# Designing a nanobody against a DUF1311 protein

The target was a DUF1311 domain-containing protein from Sphingomonadaceae.

Target sequence: MKTFMLAAATIALTVPTMLGAQEWIPAQERRLSAGYNDCVKAADGVMPDTIQCTQAEHGKQDARLNQAYRMVMTRLSAARRGVLRNSQRDWIRERDGTCQRRWDEAGGGQASDLEQSSCLLRQTIARTMWLERYR

Starting nanobody, numbered sequentially: QVKLQESGGGLVQPGESLTLSCAVSVRILSLFGLGWYRQAPGKQREMVASISRRGKTNYLDSVKGRFTVSRDNTKNTVKLQMNSLKPEDTAIYYCNALDLERPYPVLYWGQGTQVTVSS

Predicted structure:
């Protein structure tokens, strides 16, 4: 019996096609502004314009996040305000780290900018919704 | 599931031509923005050529006049004609597709194909 050793383990690290997908749920999608949808449609697949649309929408959603956070803070006890403040700081670091990894995985340039801005946008919407339901 | 497969890479001499092709496994290619990117060792991935859903093209300045991007929505392909190749064009070339029919843009990549222009 001849034993052939070694299937060559080919480790070719390329950007896999799965890196282009985002895990959105319908409730999050409904939070996207009409202005964002119009902007993306007008961009017509042009990458720099699509990035600008996404970054602008993230700016709007970041403002909504900050408003939701302030509204919750007015309702909490001093002890619970401290807990939420620490949670928010931790969440910001986690969001920024996760979305930086998406930038790195896309290889740099315009493609990475779209992946990072899309990541920031989705996570900011998700956190805003969580804060709105915070007791 | 969107899949992209590049072909047509290889080793060529300066001044020669190559045609890269990318097969895109979708039902309706006309819904996608398409492009070609490249990455040389130690460099960031850069856009080489793009073609919008309506067929508007854009090129990296250093390839303008030498490279031509085209799309065939019935054959589900995007092509990059590369003429007058230079050693500086040596890189892995990737096709990509940007899905604009979802509520948010979704970006898909191919595996890449090596283009080497000897010095």
């Amino acid at each position: 019996m001849k034993t052939f050793m070694l299937a060559a383990a080919t480790i070719a690290l390329t950007v896999p096609t799965m890196l282009g997908a985002q895990e959105w749920i319908p409730a999050q999608e409904r939070r996207l502004s009409a202005g964002y949808n119009d902007c993306v449609k007008a961009a017509d697949g042009v990458m720099p314009d699509t990035i600008q649309c996404t970054q602008a929408e993230h700016g709007k959603q970041d403002a909504r996040l900050n408003q939701a956070y302030r509204m919750v803070m007015t309702r909490l006890s001093a002890a619970r305000r401290g807990v939420l403040r620490n949670s928010q700081r931790d969440w910001i670091r986690e969001r920024d780290g996760t979305c930086q990894r998406r930038w790195d995985e896309a290889g740099g340039g315009q493609a990475s900018d779209l992946e990072q801005s899309s990541c920031l946008l989705r996570q900011t919407i998700a956190r805003t919704m969580w804060l709105e339901r915070y007791r | 599931q969107v899949k992209l497969q590049e072909s047509g890479g290889g080793l060529v001499q300066p001044g020669e031509s190559l045609t890269l092709s990318c097969a895109v496994s979708v039902r309706i290619l006309s819904l996608f923005g398409l492009g070609w990117y490249r990455q040389a060792p130690g460099k960031q991935r850069e856009m080489v050529a793009s073609i919008s859903r309506r067929g508007k093209t854009n090129y990296l300045d250093s390839v303008k006049g030498r490279f031509t991007v085209s799309r065939d929505n019935t054959k589900n392909t995007v092509k990059l004609q590369m003429n007058s190749l230079k050693p500086e064009d040596t890189a892995i070339y990737y096709c990509n597709a940007l899905d604009l029919e979802r509520p948010y843009p979704v970006l898909y990549w191919g595996q890449g194909t090596q283009v080497t222009v000897s010095s």

All structures were computer models, and every binding effect was predicted from them rather than measured.

## The middle of CDR3

The first variant carried Y104R in the binder's CDR3. The starting design had no reliable pose, so Tyr104 had no assignable partners. Predicted binding was essentially unchanged. Arg104 lay against the target's Trp24, but the substitution was not kept.

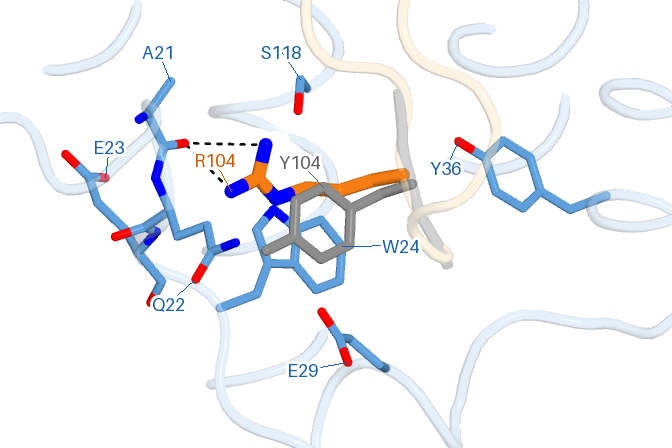
Y104R near the target's Trp24, Glu29 and Tyr36, with the old side chain gray, the new one orange and target residues blue. Throughout, dashed lines are the polar contacts of just the one model drawn; only those that persist from model to model count as bonds in the text.

R102F replaced another CDR3 residue with no known partners, exchanging a positive charge for an aromatic ring. This variant was predicted to bind worse than the start. It also failed to dock convincingly, leaving no contacts to explain the loss.

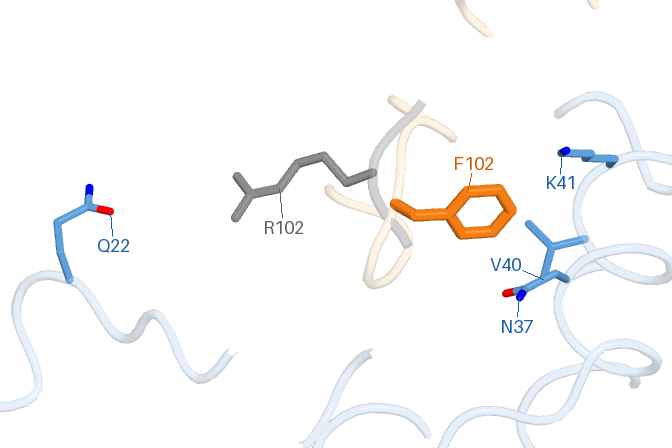
R102F with the target's Asn37, Val40 and Lys41.

L100V shortened the binder's Leu100, whose contacts were likewise undefined. The variant came out ahead in the prediction and became the running best. A pose now emerged, with Val100 against the target's Val40 and Gly45. A compact, branched side chain probably fitted this nonpolar spot more easily than leucine.

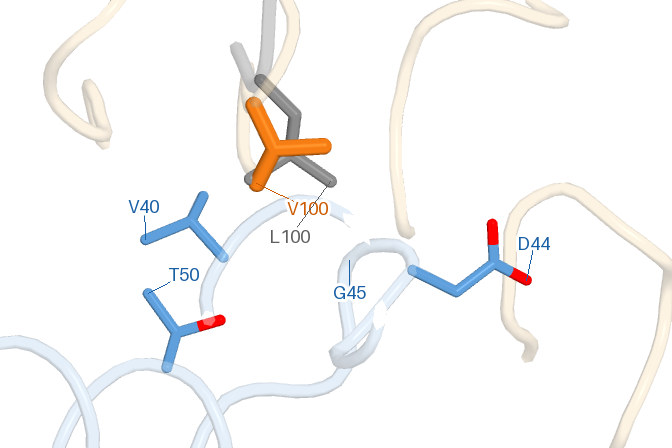
L100V with the target's Val40, Asp44 and Gly45.

Y104R was then tried on this background, where Tyr104 rested on the target's Trp24 and Glu29. Again the prediction hardly moved, and the running best stood. Arg104 kept the Trp24 contact and formed a salt bridge with Glu29, while the binder's Arg45 and Pro105 reached the target's Gly107 and Val40, respectively. An exposed salt bridge may gain little over the interactions with water that it replaces.

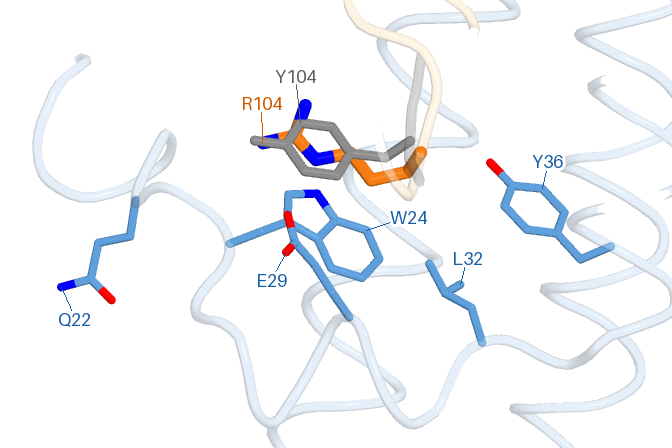
Y104R with the target's Trp24, Glu29 and Leu32.

## Around the target's Asp44, Gly45 and Thr50

S52R altered CDR2, where the binder's Ser52 sat against the target's Asp44 and hydrogen-bonded to it. The result was a large predicted loss, and the pose became unreliable. Arginine complements aspartate in charge, but it was probably too long for a space that serine filled at close range.

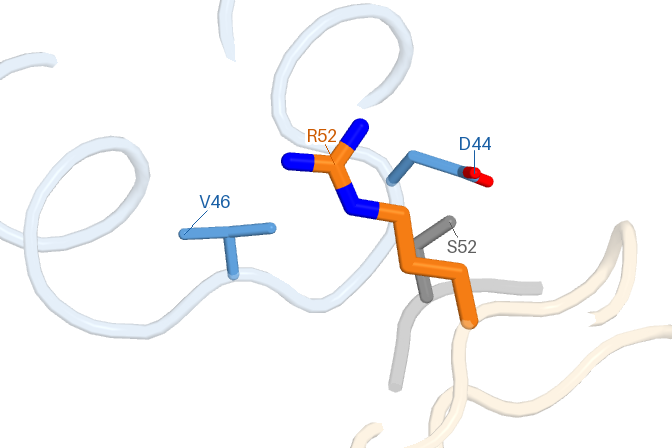
S52R beside the target's Asp44 and Val46.

G33L added a side chain in CDR1, where the binder's Gly33 only grazed the target's Gly45. This variant fell far behind in the prediction, with no dependable pose. Leucine may have obstructed the approach of the target's loop, or disturbed a binder conformation that needed glycine.

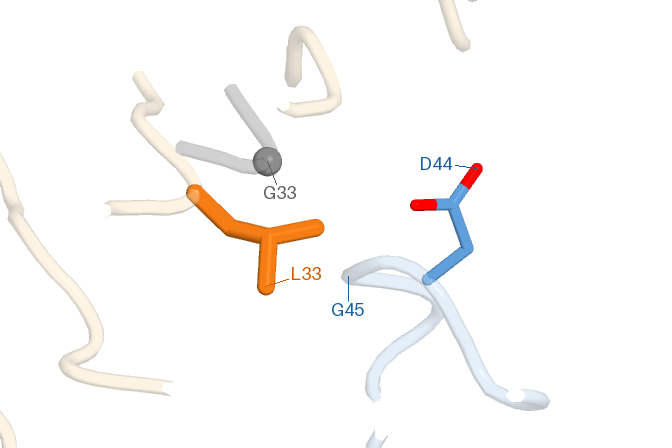
G33L beside the target's Asp44 and Gly45.

In CDR3, P105Y replaced a proline that lay against the target's Thr50. The variant was predicted to bind worse and could not be placed with confidence. Proline restricts the backbone, so the substitution may have loosened the loop as well as crowding the contact.

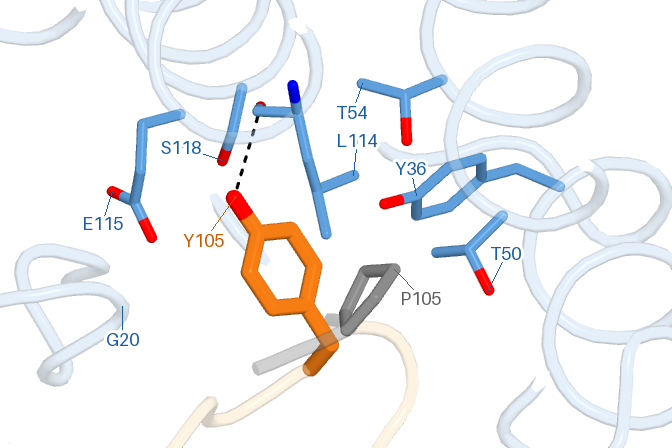
P105Y with the target's Tyr36, Thr50 and Leu114.

S52Y exchanged the binder's serine, hydrogen-bonded to the target's Asp44, for a residue with its hydroxyl on a large ring. A predicted loss followed, though a smaller one than with arginine. No reliable pose remained. Keeping a hydroxyl was apparently not enough when it sat so much farther from the backbone.

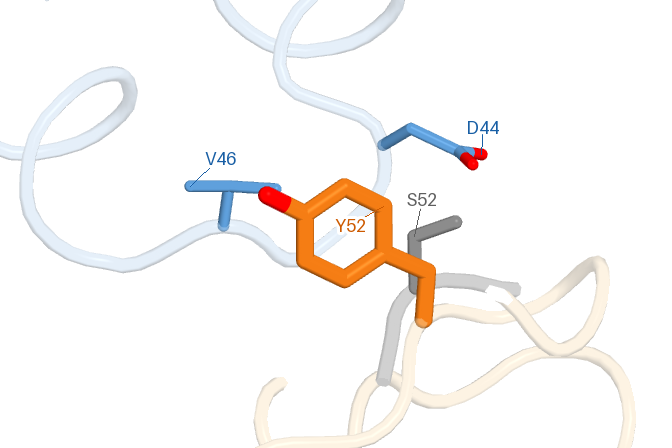
S52Y beside the target's Asp44 and Val46.

## The flanks of CDR3 and their neighbors

L107Q made a CDR3 position polar where leucine had touched the target's Met47, Ala111 and Leu114. The variant was predicted to bind far better and became the running best, retaining Val100. Gln107 still lay against Ala111 and now hydrogen-bonded to its backbone and to Glu115. Elsewhere, the backbone of the binder's Arg53 gained a hydrogen bond to the target's Asp44, while the binder's Tyr37 left the target's Met47. Glutamine probably suited this mixed surface because its amide satisfied polar groups that leucine could not.

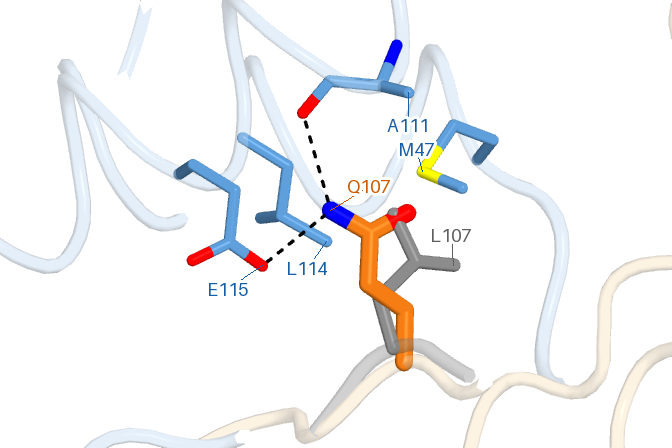
L107Q with the target's Met47, Ala111, Leu114 and Glu115.

R53D reversed a charge in CDR2. The binder's Arg53 had held the target's Asp44 through packing, backbone hydrogen bonds and a salt bridge. The predicted loss was large, and the model no longer settled on a pose. Removing the salt bridge was a likely cause, perhaps compounded by repulsion between the aspartates.

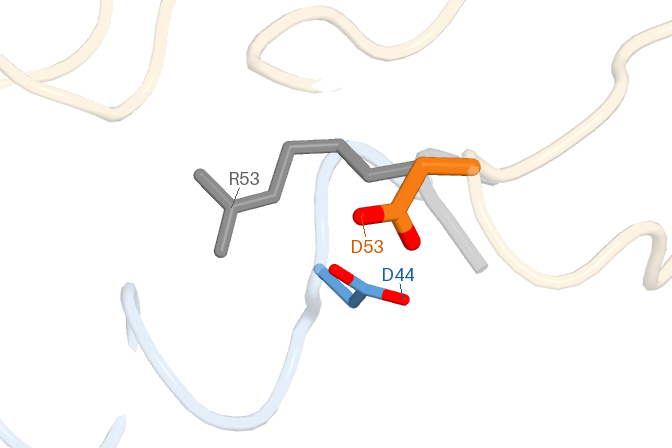
R53D beside the target's Asp44.

L98K introduced a charge in CDR3, where the binder's Leu98 nestled against the target's Gly45, Met47 and Thr50. This variant came out far behind in the prediction and lacked a credible pose. That largely nonpolar patch probably offered nothing to repay the cost of stripping water from a charged group.

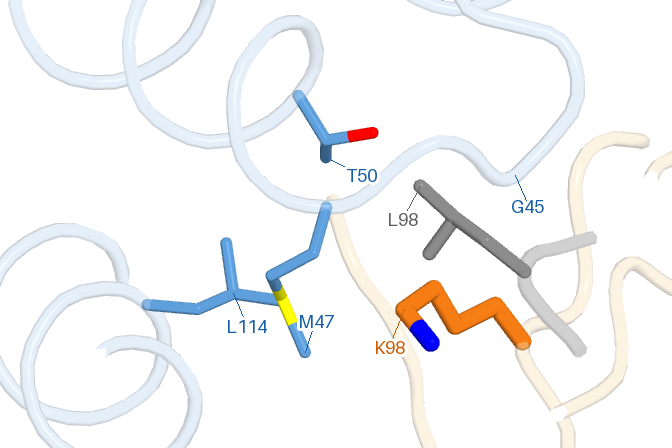
L98K with the target's Gly45, Met47 and Thr50.

R102Y replaced the binder's Arg102, which only brushed the target's Glu29. The variant was predicted to bind worse. Tyr102 found no stable partner, although the binder's Pro105 gained contact with the target's Val40. Both aromatic replacements at 102 had thus lost ground, possibly by removing a loose electrostatic attraction, but the contacts gave no firm explanation.

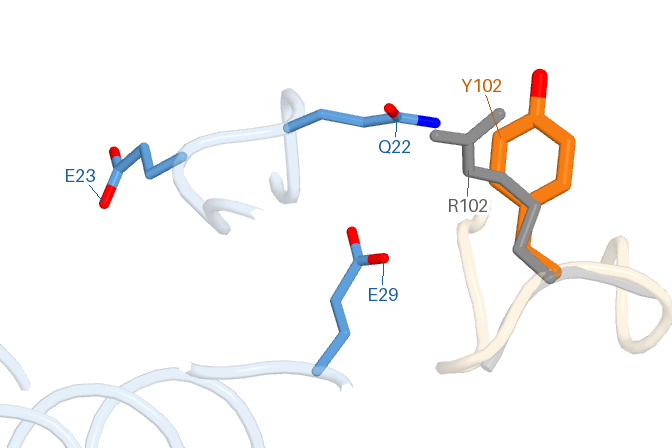
R102Y with the target's Gln22, Glu23 and Glu29.

N96Q lengthened a side chain by one methylene at the base of CDR3, where the binder's Asn96 scarcely reached the target's Met47. It brought a large predicted gain and joined Val100 and Gln107 in the running best. Gln96 itself made no closer contact. However, the binder's Tyr104 moved off the target's Trp24 and onto Leu32, Leu121 and Arg122. The benefit was probably indirect, perhaps through the way CDR3 was supported.

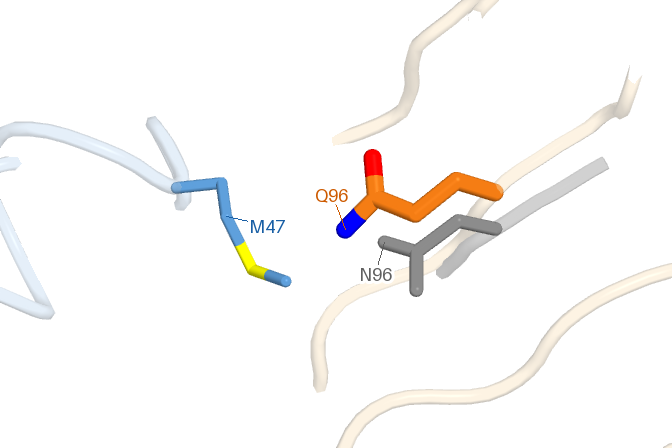
N96Q beside the target's Met47.

## The target's Asp44 loop and nearby helices

S52H put an imidazole ring where the binder's Ser52 hydrogen-bonded to the target's Asp44. The variant was predicted to bind far worse. His52 touched the target's Val46 instead, and the binder's Arg53 lost a backbone hydrogen bond to Asp44. The binder's Tyr37 also left the target's Gln110, and new contacts near the target's Gly107 and Gly108 did not compensate. Every larger residue tried at 52 had fared worse, suggesting a need for a small hydrogen-bond donor.

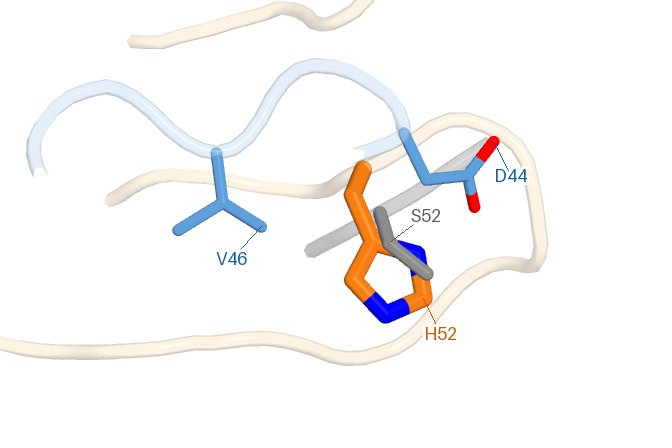
S52H beside the target's Asp44 and Val46.

L98E placed a negative charge where the binder's leucine met the target's Gly45, Met47 and Thr50. This gave a large predicted loss. Glu98 hydrogen-bonded to Thr50 but no longer touched Met47, while the binder's Tyr37 and Val100 parted from the target's Gln110 and Val40, respectively. With charges of either sign disfavored, hydrophobic packing seemed to matter more here than an added hydrogen bond.

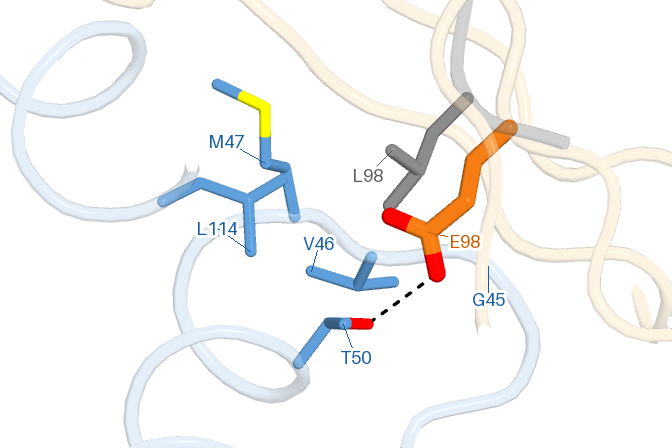
L98E with the target's Gly45, Met47 and Thr50.

R53S gave the binder a short, neutral residue in place of the arginine salt-bridged to the target's Asp44. In the prediction it finished far behind. Ser53 still hydrogen-bonded to Asp44, but the salt bridge was gone and the pose shifted. The binder's Val100 left the target's Val40 and Gly45, and the binder's Pro103 lost its backbone hydrogen bond to the target's Tyr36. The charge pair may have helped position the whole nanobody.

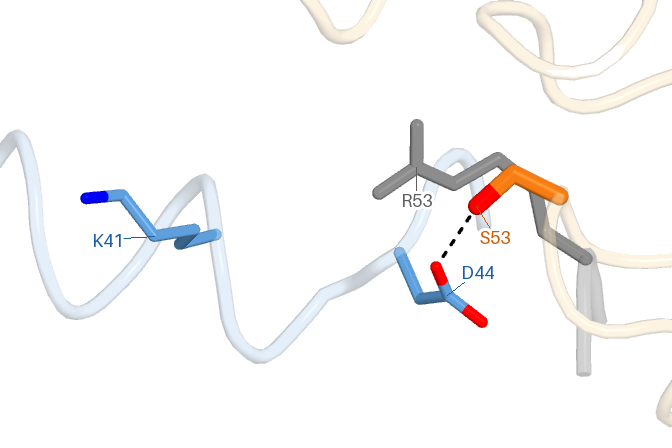
R53S with the target's Lys41 and Asp44.

R53W offered a bulky, uncharged substitute for that same arginine on the target's Asp44. It too was predicted to bind far worse. Trp53 both packed against Asp44 and hydrogen-bonded to it, yet the pose moved, and the binder's Arg54 and Pro103 lost backbone hydrogen bonds to the target. Neither bulk nor hydrogen bonding had made up for arginine, pointing to its positive charge as the likely requirement.

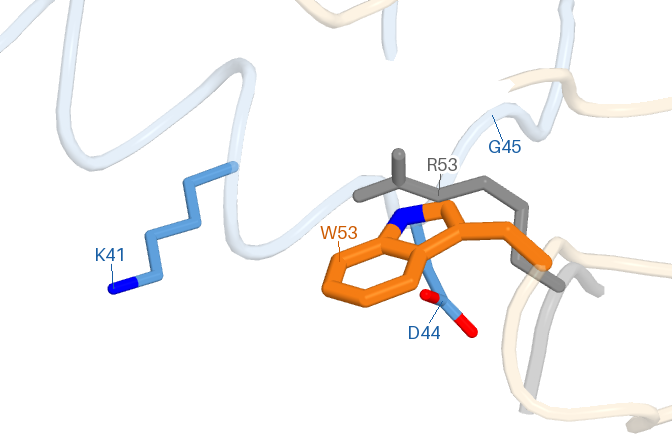
R53W with the target's Lys41, Asp44 and Gly45.

Y104G removed the binder's ring that lay across the target's Glu29, Leu32, Leu121 and Arg122. Predicted binding stayed about level, and the running best was unchanged. Gly104 only skimmed the target. The binder's Pro103 lost its bond to the target's Tyr36 but gained contact with Leu32, and the binder's Trp109 replaced Gln107 against the target's Met47. Such adjustments may have compensated, but the neutral arginine variants also suggested that Tyr104 contributed less than its contacts implied.

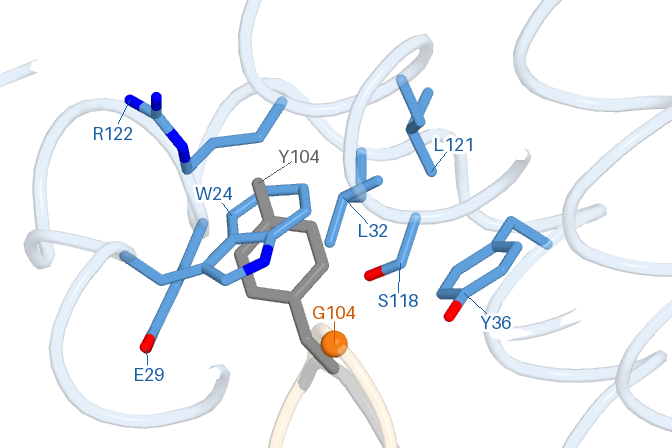
Y104G with the target's Glu29, Leu32, Leu121 and Arg122.

## What the target favored

The best design overall combined N96Q, L100V and L107Q. It had a confidently modelled interface and was predicted to bind far better than the start.

Final sequence: QVKLQESGGGLVQPGESLTLSCAVSVRILSLFGLGWYRQAPGKQREMVASISRRGKTNYLDSVKGRFTVSRDNTKNTVKLQMNSLKPEDTAIYYCQALDVERPYPVQYWGQGTQVTVSS

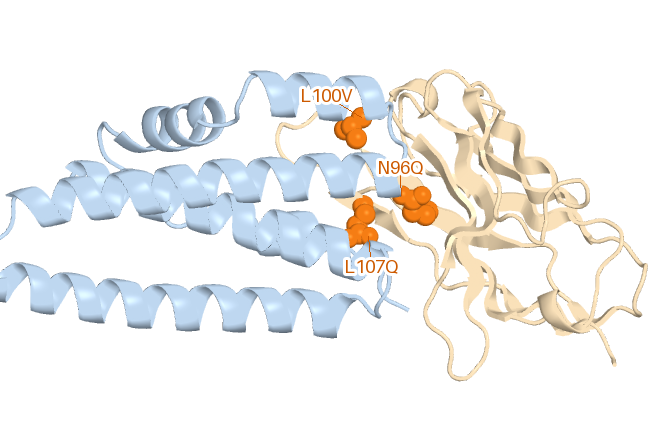
The final complex, with the target pale blue, the binder pale orange and the side chains at 96, 100 and 107 as orange spheres.

The predictions favored a binder that gripped the target's Asp44 with CDR2, using a small hydrogen-bonding serine at 52 and a positive arginine at 53. The binder's Arg54 also formed a salt bridge there, though it was never varied. Beside this polar anchor, the target's Val40, Gly45, Met47 and Thr50 suited nonpolar binder residues: leucine at 98, compact valine at 100 and proline at 105.

Near the target's Ala111 and Glu115, the predictions preferred a glutamine at binder position 107, able both to pack and to hydrogen-bond. Glutamine was also favored at 96, apparently for an indirect reason, while 104 tolerated very different residues. The changes to avoid, according to the predictions, were added bulk at 33, 52 or 105, a charge at 98, an aromatic ring at 102, and loss of the positive charge at 53.